The starting design is a 66-residue minibinder modelled against Nucleoredoxin 2 from Octopus vulgaris, or possibly one domain of that protein. It meets the target through its first helix, its third helix and the loop that follows the third. All structures and binding effects described here come from computation, and none has been measured.

Target sequence: MSNSQYKNYLSLARINAFHFEKFRRQSVMADIFRGHSVFRGESKVDVDSALKNKIVGIYFSASWCPPCRQFTLRLKEIYEELEGDEFEVVFLPFDHSKEDAMTYYKCNQGNWLYMEYGESLIDDLRKKFDVAGIPKLIILNKKSEVITKNGREDLQEHEAAVLKKWKENKEMKQIKGK

Starting binder sequence: MTDDERAMAIMDRIFEIEPSEVVAYLKTLSRREKEILLDFYESMGGIEMGMPISNEEQIATLKRLL

Folding the sequences together gives this model.
Amino acid sequence: MSNSQYKNYLSLARINAFHFEKFRRQSVMADIFRGHSVFRGESKVDVDSALKNKIVGIYFSASWCPPCRQFTLRLKEIYEELEGDEFEVVFLPFDHSKEDAMTYYKCNQGNWLYMEYGESLIDDLRKKFDVAGIPKLIILNKKSEVITKNGREDLQEHEAAVLKKWKENKEMKQIKGK
Amino acid sequence: MTDDERAMAIMDRIFEIEPSEVVAYLKTLSRREKEILLDFYESMGGIEMGMPISNEEQIATLKRLL
């Protein structure tokens, strides 16, 4: 009921609001997740609100993967140090069951976002980003453009300073040659 | 324990082994354990996971040993 009144473009009163729609910022990030539910803890979230104005880490991981479990600890530490300001993580499980994915989230991960096990978008995004191995952390800017597919390596190298690195890449298109 | 649980336990052990020692460790597995691990790796559709030697190399080794 609450945000169900959202986006009523066709009412007669809304025809004159056409100019307002041109100026209203739409979250390109929410387009990635359109039609799919995203959660934090046990609560479904509004993806537009949760991801607005953030650097987003798309995290492909699984509890059966020993390197994933090790990296998850580091990602959690950095995520908590950044306190969720301007950086958000969305866990996309490669676990073999809903129970395994939820146990992994609850017991090992930070209080970031996740998609439920088995959502079709998980495989779609794996293909979109050419994910050939896990753990994989894809870093998207506020416009949902890929900053890097090497977020894990960046995080290990820069630790808490990694957000500054990702913000600089988002603002730069091409580095000078050499 | 289930086959998946056995595969995960084996992978946990492999993760702690030096890369140069992984093939020798694989040889110590029973035939059933080798089959379980191979089936698990093949079920992942070619996804790698940063083990001390690649999943691809482990698959090739297991097939040679079996």

From the binder's first helix, Met8 rests on the target's Trp64, Met11 on Pro66, and Phe15 on Pro66, Pro67 and Gln70, while Asp12 forms a salt bridge with the target's Arg69. From the third helix, Phe40 and Met44 also reach Trp64, and Phe40 meets the target's His96. In the binder's loop, Ile47 lies against the target's Phe94 and Ala132 to Ile134, and the backbone of Glu48 hydrogen bonds to the backbone of Ala132 and Ile134. The binder's Met49 and Met51 together cover the target from Trp64 to Pro67.

The first design changes phenylalanine 15 to aspartate, and it ranks worse than the start. The ring lay across the target's Pro66, Pro67 and Gln70. Aspartate still touches Pro66 and makes a hydrogen bond to Gln70, but it no longer reaches Pro67. Proline offers a nonpolar face that suits aromatic rings, and the new bond probably does not repay the loss of that cover.

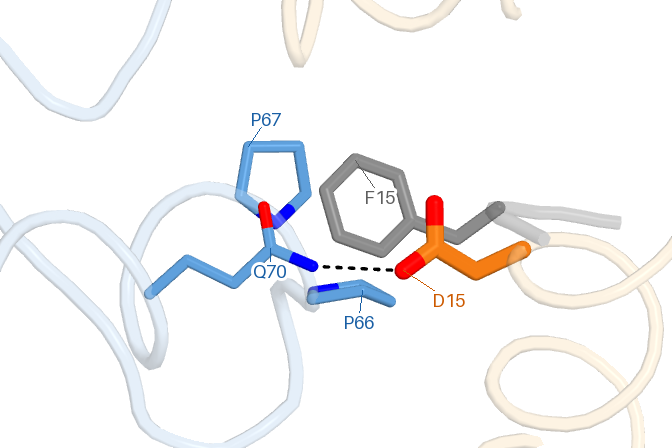
Phenylalanine 15 to aspartate beside Pro66, Pro67 and Gln70, with the old side chain gray, the new one orange and the target's residues blue. Here and below, any dashes link polar atoms that lie close in one sampled model; only those that persist from model to model count as bonds in the text.

Three replacements are made together in the starting design: aspartate 12 to asparagine, glutamate 48 to aspartate and methionine 49 to phenylalanine. The result ranks far worse. The binder can no longer be placed on the target with confidence, so there are no reliable new contacts to examine. Asparagine lacks the charge that paired with the target's Arg69, and phenylalanine is stiffer than the methionine beside Trp64, but the loss cannot be assigned to any one replacement.

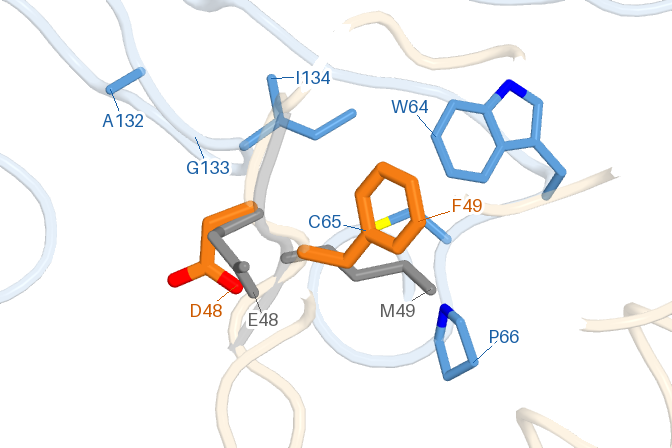
Methionine 49 to phenylalanine and glutamate 48 to aspartate, shown with the target's Trp64 to Pro66 and Ala132 to Ile134.

With methionine 49 to tryptophan alone, predicted affinity is lower than at the start. Methionine fitted against the target's Trp64, Cys65 and Pro66, whereas tryptophan gives up Cys65 and reaches Pro67. The binder's Met51 loses both prolines, although Ile47 picks up the target's Arg126. The bulky ring appears to crowd its neighbour and unsettle the loop.

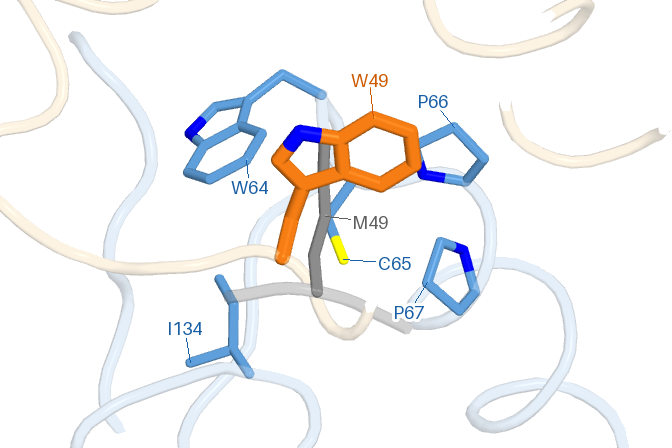
Methionine 49 to tryptophan, with the target's Trp64, Cys65, Pro66, Pro67 and Ile134.

Changing phenylalanine 15 to leucine makes the modelled interaction much weaker. Leucine keeps the target's two prolines but falls short of Gln70, and a new backbone hydrogen bond between the binder's Gly50 and the target's Ile134 does not rescue the design. Nonpolar character alone seems insufficient here, and a broad, flat ring may be what matters. The contacts do not fully explain why leucine costs more than aspartate.

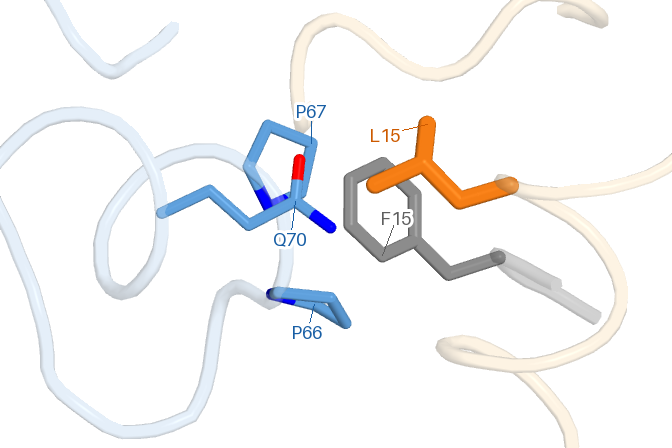
Phenylalanine 15 to leucine, next to the target's Pro66, Pro67 and Gln70.

The next design, aspartate 12 to valine, ranks far worse than the start. The salt bridge with the target's Arg69 gives way to a nonpolar contact with Pro66, while the binder's Met51 slips off that proline. Valine has nothing to offer the positive charge of arginine, which is the likely reason for the drop.

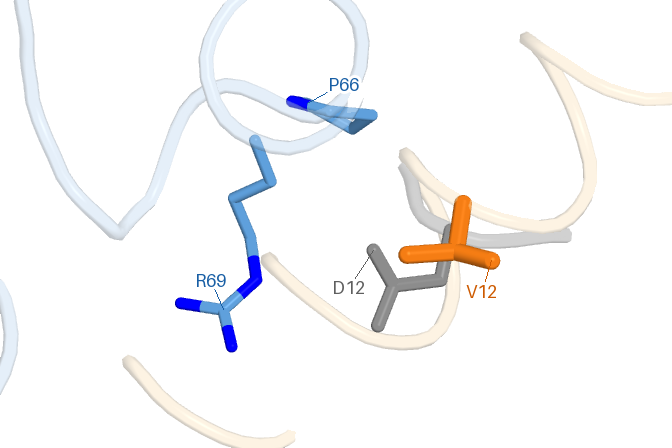
Aspartate 12 to valine, near the target's Pro66 and Arg69.

Phenylalanine 15 to tyrosine, isoleucine 47 to leucine and glycine 50 to aspartate are introduced together, and predicted affinity is higher. Tyrosine keeps the ring's contacts with the target's Pro66, Pro67 and Gln70 and adds a hydrogen bond to Gln70. Leucine meets the same target residues as isoleucine did. Where glycine only grazed Pro67 and Ile134, aspartate lies against Pro67 and Arg152 and forms a salt bridge with that arginine. Either new polar interaction could help, but the shares of the replacements cannot be separated. All three are carried forward in what is now the best design so far.

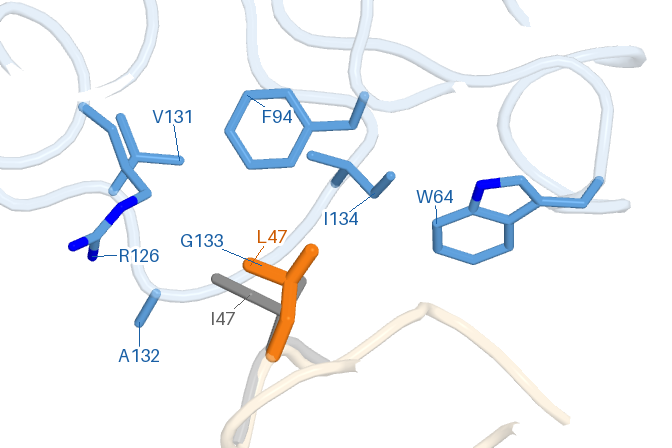
Isoleucine 47 to leucine, among the target's Trp64, Phe94, Arg126 and Val131 to Ile134.

On this new background, aspartate 4 to asparagine leaves the ranking about the same. The aspartate, early in the first helix, hydrogen bonds to the target's His96, which asparagine only brushes. That bond evidently contributes little, perhaps because water can readily take its place. The replacement is not kept.

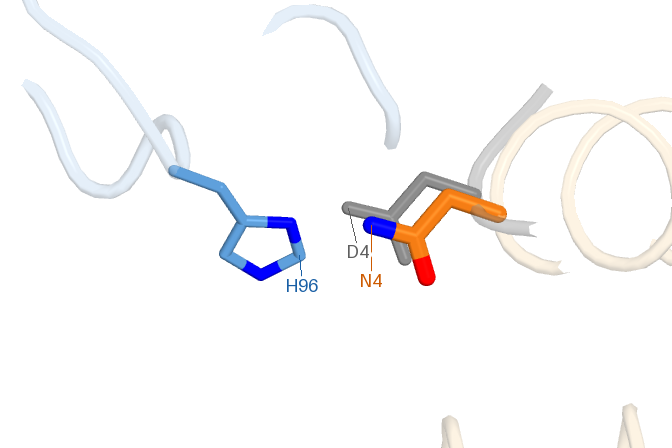
Aspartate 4 to asparagine, beside the target's His96.

When phenylalanine 40 is changed to aspartate, the modelled interaction becomes much weaker. The ring sat against the target's Trp64 and His96. Aspartate touches His96 and hydrogen bonds to it, but leaves Trp64 altogether. Elsewhere, the binder's Tyr15 loses its close fit against Gln70, and Leu47 draws away from Gly133. Putting a small charged group where a ring covered tryptophan seems to loosen the interface well beyond the replaced residue.

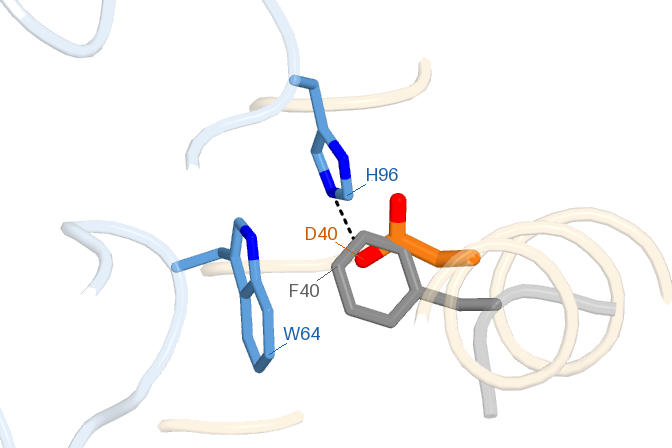
Phenylalanine 40 to aspartate, with the target's Trp64 and His96.

A design with methionine 8 to isoleucine ranks better. Both side chains rest on the target's Trp64, so the contacts alone do not account for the gain. Isoleucine is branched and has fewer rotatable bonds, and it may fit the tryptophan while giving up less freedom. Ile8 is kept, and this becomes the best design so far.

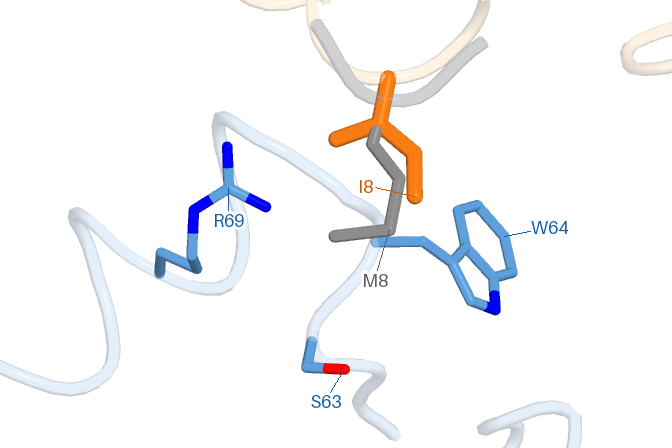
Methionine 8 to isoleucine, shown with the target's Ser63, Trp64 and Arg69.

Methionine 49 to phenylalanine, now made on its own, gives a far lower predicted affinity. In the best design so far, the methionine touches the target's Trp64 and Cys65. Phenylalanine keeps both and adds Ile134, so no missing contact explains the result. Taken with the tryptophan design, it suggests that this site suits a slender, flexible chain better than a rigid ring. This replacement may also have contributed to the earlier loss when it accompanied changes at positions 12 and 48.

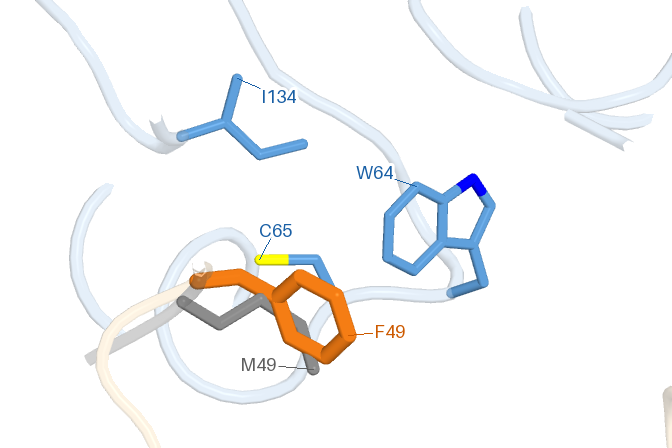
Methionine 49 to phenylalanine near the target's Trp64, Cys65 and Ile134, with the old binder superposed on the new pose.

After aspartate 12 to alanine, the design ranks far worse than the best so far. Alanine cannot form the salt bridge with the target's Arg69, and the model no longer settles on a trustworthy placement of the binder. Since alanine is small and sits comfortably in helices, the missing charge is a more plausible cause than crowding, in agreement with the valine result.

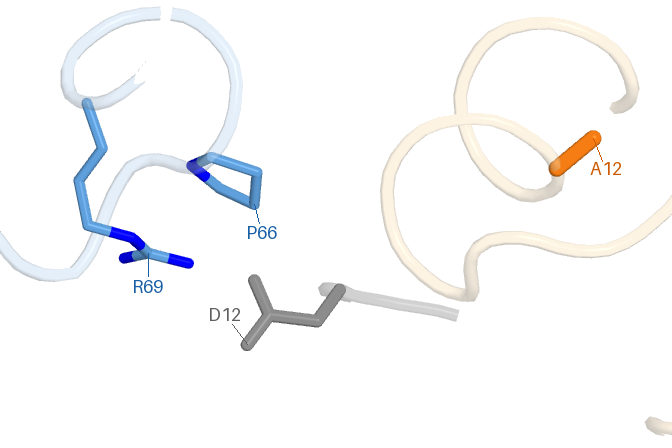
Aspartate 12 to alanine near the target's Pro66 and Arg69, with the variant superposed on the earlier design's pose.

With aspartate 12 to glutamate, the modelled interaction gets weaker. Glutamate retains the salt bridge to the target's Arg69 and also lies against that arginine and Pro66. The loss is smaller than with valine or alanine, which supports the importance of the negative charge. Length seems to count as well, since the shorter aspartate may hold its carboxylate in place with less strain.

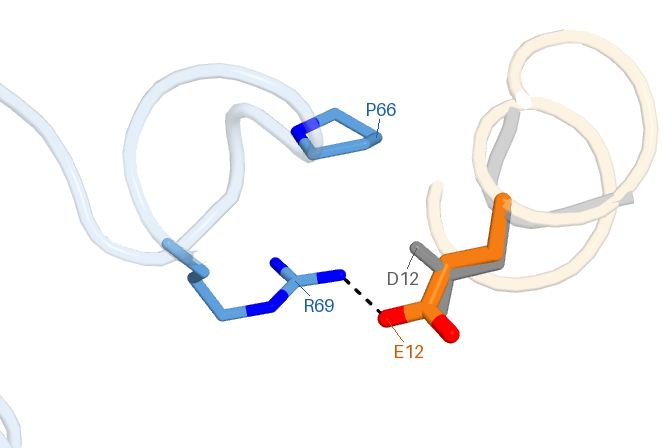
Aspartate 12 to glutamate, with the target's Pro66 and Arg69.

Isoleucine 8 to leucine lowers predicted affinity. The two side chains are isomers and both touch the target's Trp64, so the contacts do not distinguish them. Isoleucine has now outranked both methionine and leucine here, which suggests that branching close to the backbone gives the most suitable shape.

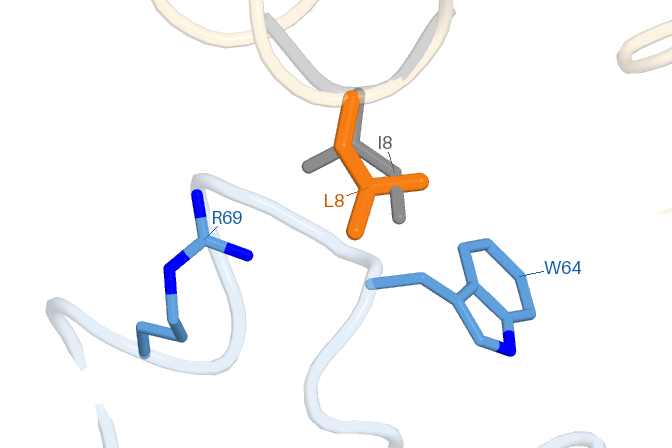
Isoleucine 8 to leucine, beside the target's Trp64 and Arg69.

In the third helix, methionine 44 to leucine makes the modelled interaction stronger. Leucine stays on the target's Trp64 as methionine did, and the binder's Leu47 now reaches that tryptophan too. The more compact side chain may let the helix and loop close more snugly around the ring. Leu44 joins the replacements carried forward in the best design so far.

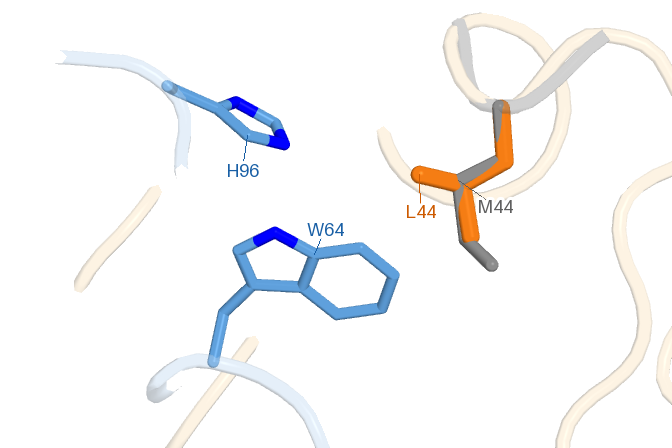
Methionine 44 to leucine, with the target's Trp64 and His96.

The design that changes tyrosine 15 to aspartate ranks worse. Tyrosine spanned the target's Pro66, Pro67 and Gln70 and hydrogen bonded to the glutamine, whereas aspartate retains only Pro66. As on the starting background, this surface appears to be better served by an aromatic ring.

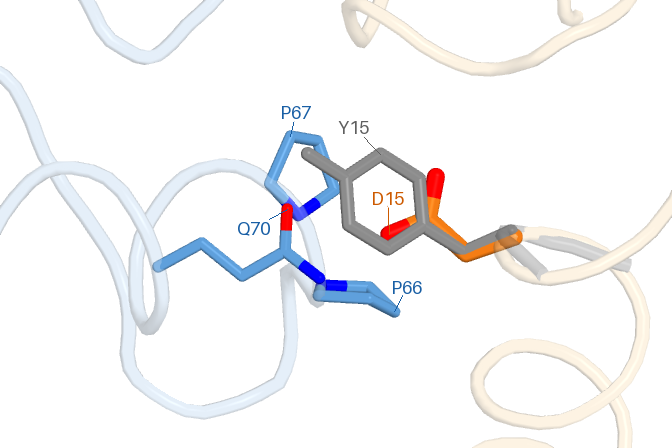
Tyrosine 15 to aspartate, next to the target's Pro66, Pro67 and Gln70.

Methionine 11 to phenylalanine, glutamate 48 to phenylalanine and methionine 51 to phenylalanine are combined in one design, and its predicted affinity is lower. Phe11 and Phe51 touch the same target prolines as the methionines did. Phe48 preserves the backbone hydrogen bonds and adds contact with Ala132 and Gly133. The binder's Asp50 gains a backbone bond to Ile134 but loses its close fit against Pro67 and Arg152. The added bulk may shift the loop, although no single ring can be held responsible.

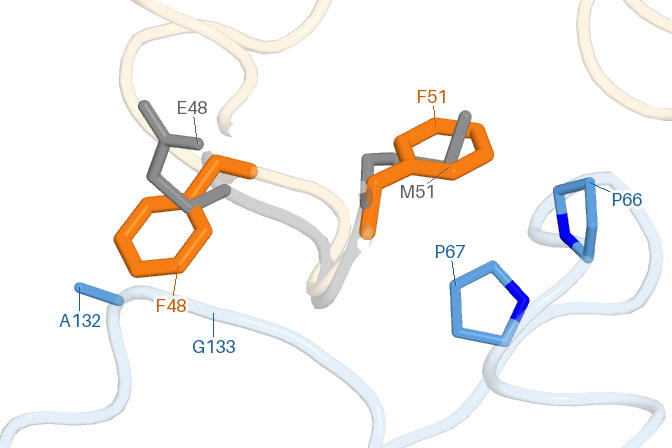
Glutamate 48 to phenylalanine and methionine 51 to phenylalanine, with the target's Pro66, Pro67, Ala132 and Gly133.

The best design overall is therefore the one that gained Leu44, and it also carries Ile8, Tyr15, Leu47 and Asp50. It ranks far better than the start, and its interface is predicted with confidence.

Final binder sequence: MTDDERAIAIMDRIYEIEPSEVVAYLKTLSRREKEILLDFYESLGGLEMDMPISNEEQIATLKRLL

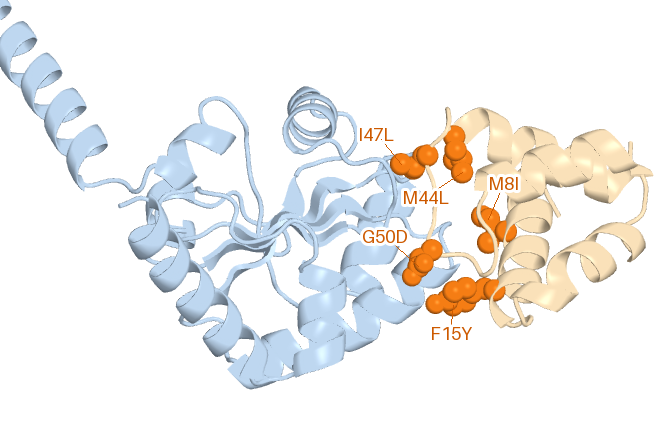
The whole final complex, with the target pale blue, the binder pale orange and the side chains that differ from the start as orange spheres.

The predictions favor a binder that surrounds the target's Trp64 with nonpolar side chains of particular shapes: isoleucine at position 8, phenylalanine at 40, leucine at 44 and flexible methionine at 49. They favor a short acidic residue at 12 to pair with Arg69, and an aromatic ring at 15 to span Pro66, Pro67 and Gln70. Tyr15, Leu47 beside the target's Phe94 and Asp50 opposite its Arg152 are supported as a group. Met11 and Met51 cover the prolines and the backbone at 48 pairs with Ala132 and Ile134, though none of these positions is tested alone. The predictions weigh against removing or lengthening the acid at 12, giving up the rings at 15 and 40, even for a new hydrogen bond, and placing a bulky aromatic residue at 49.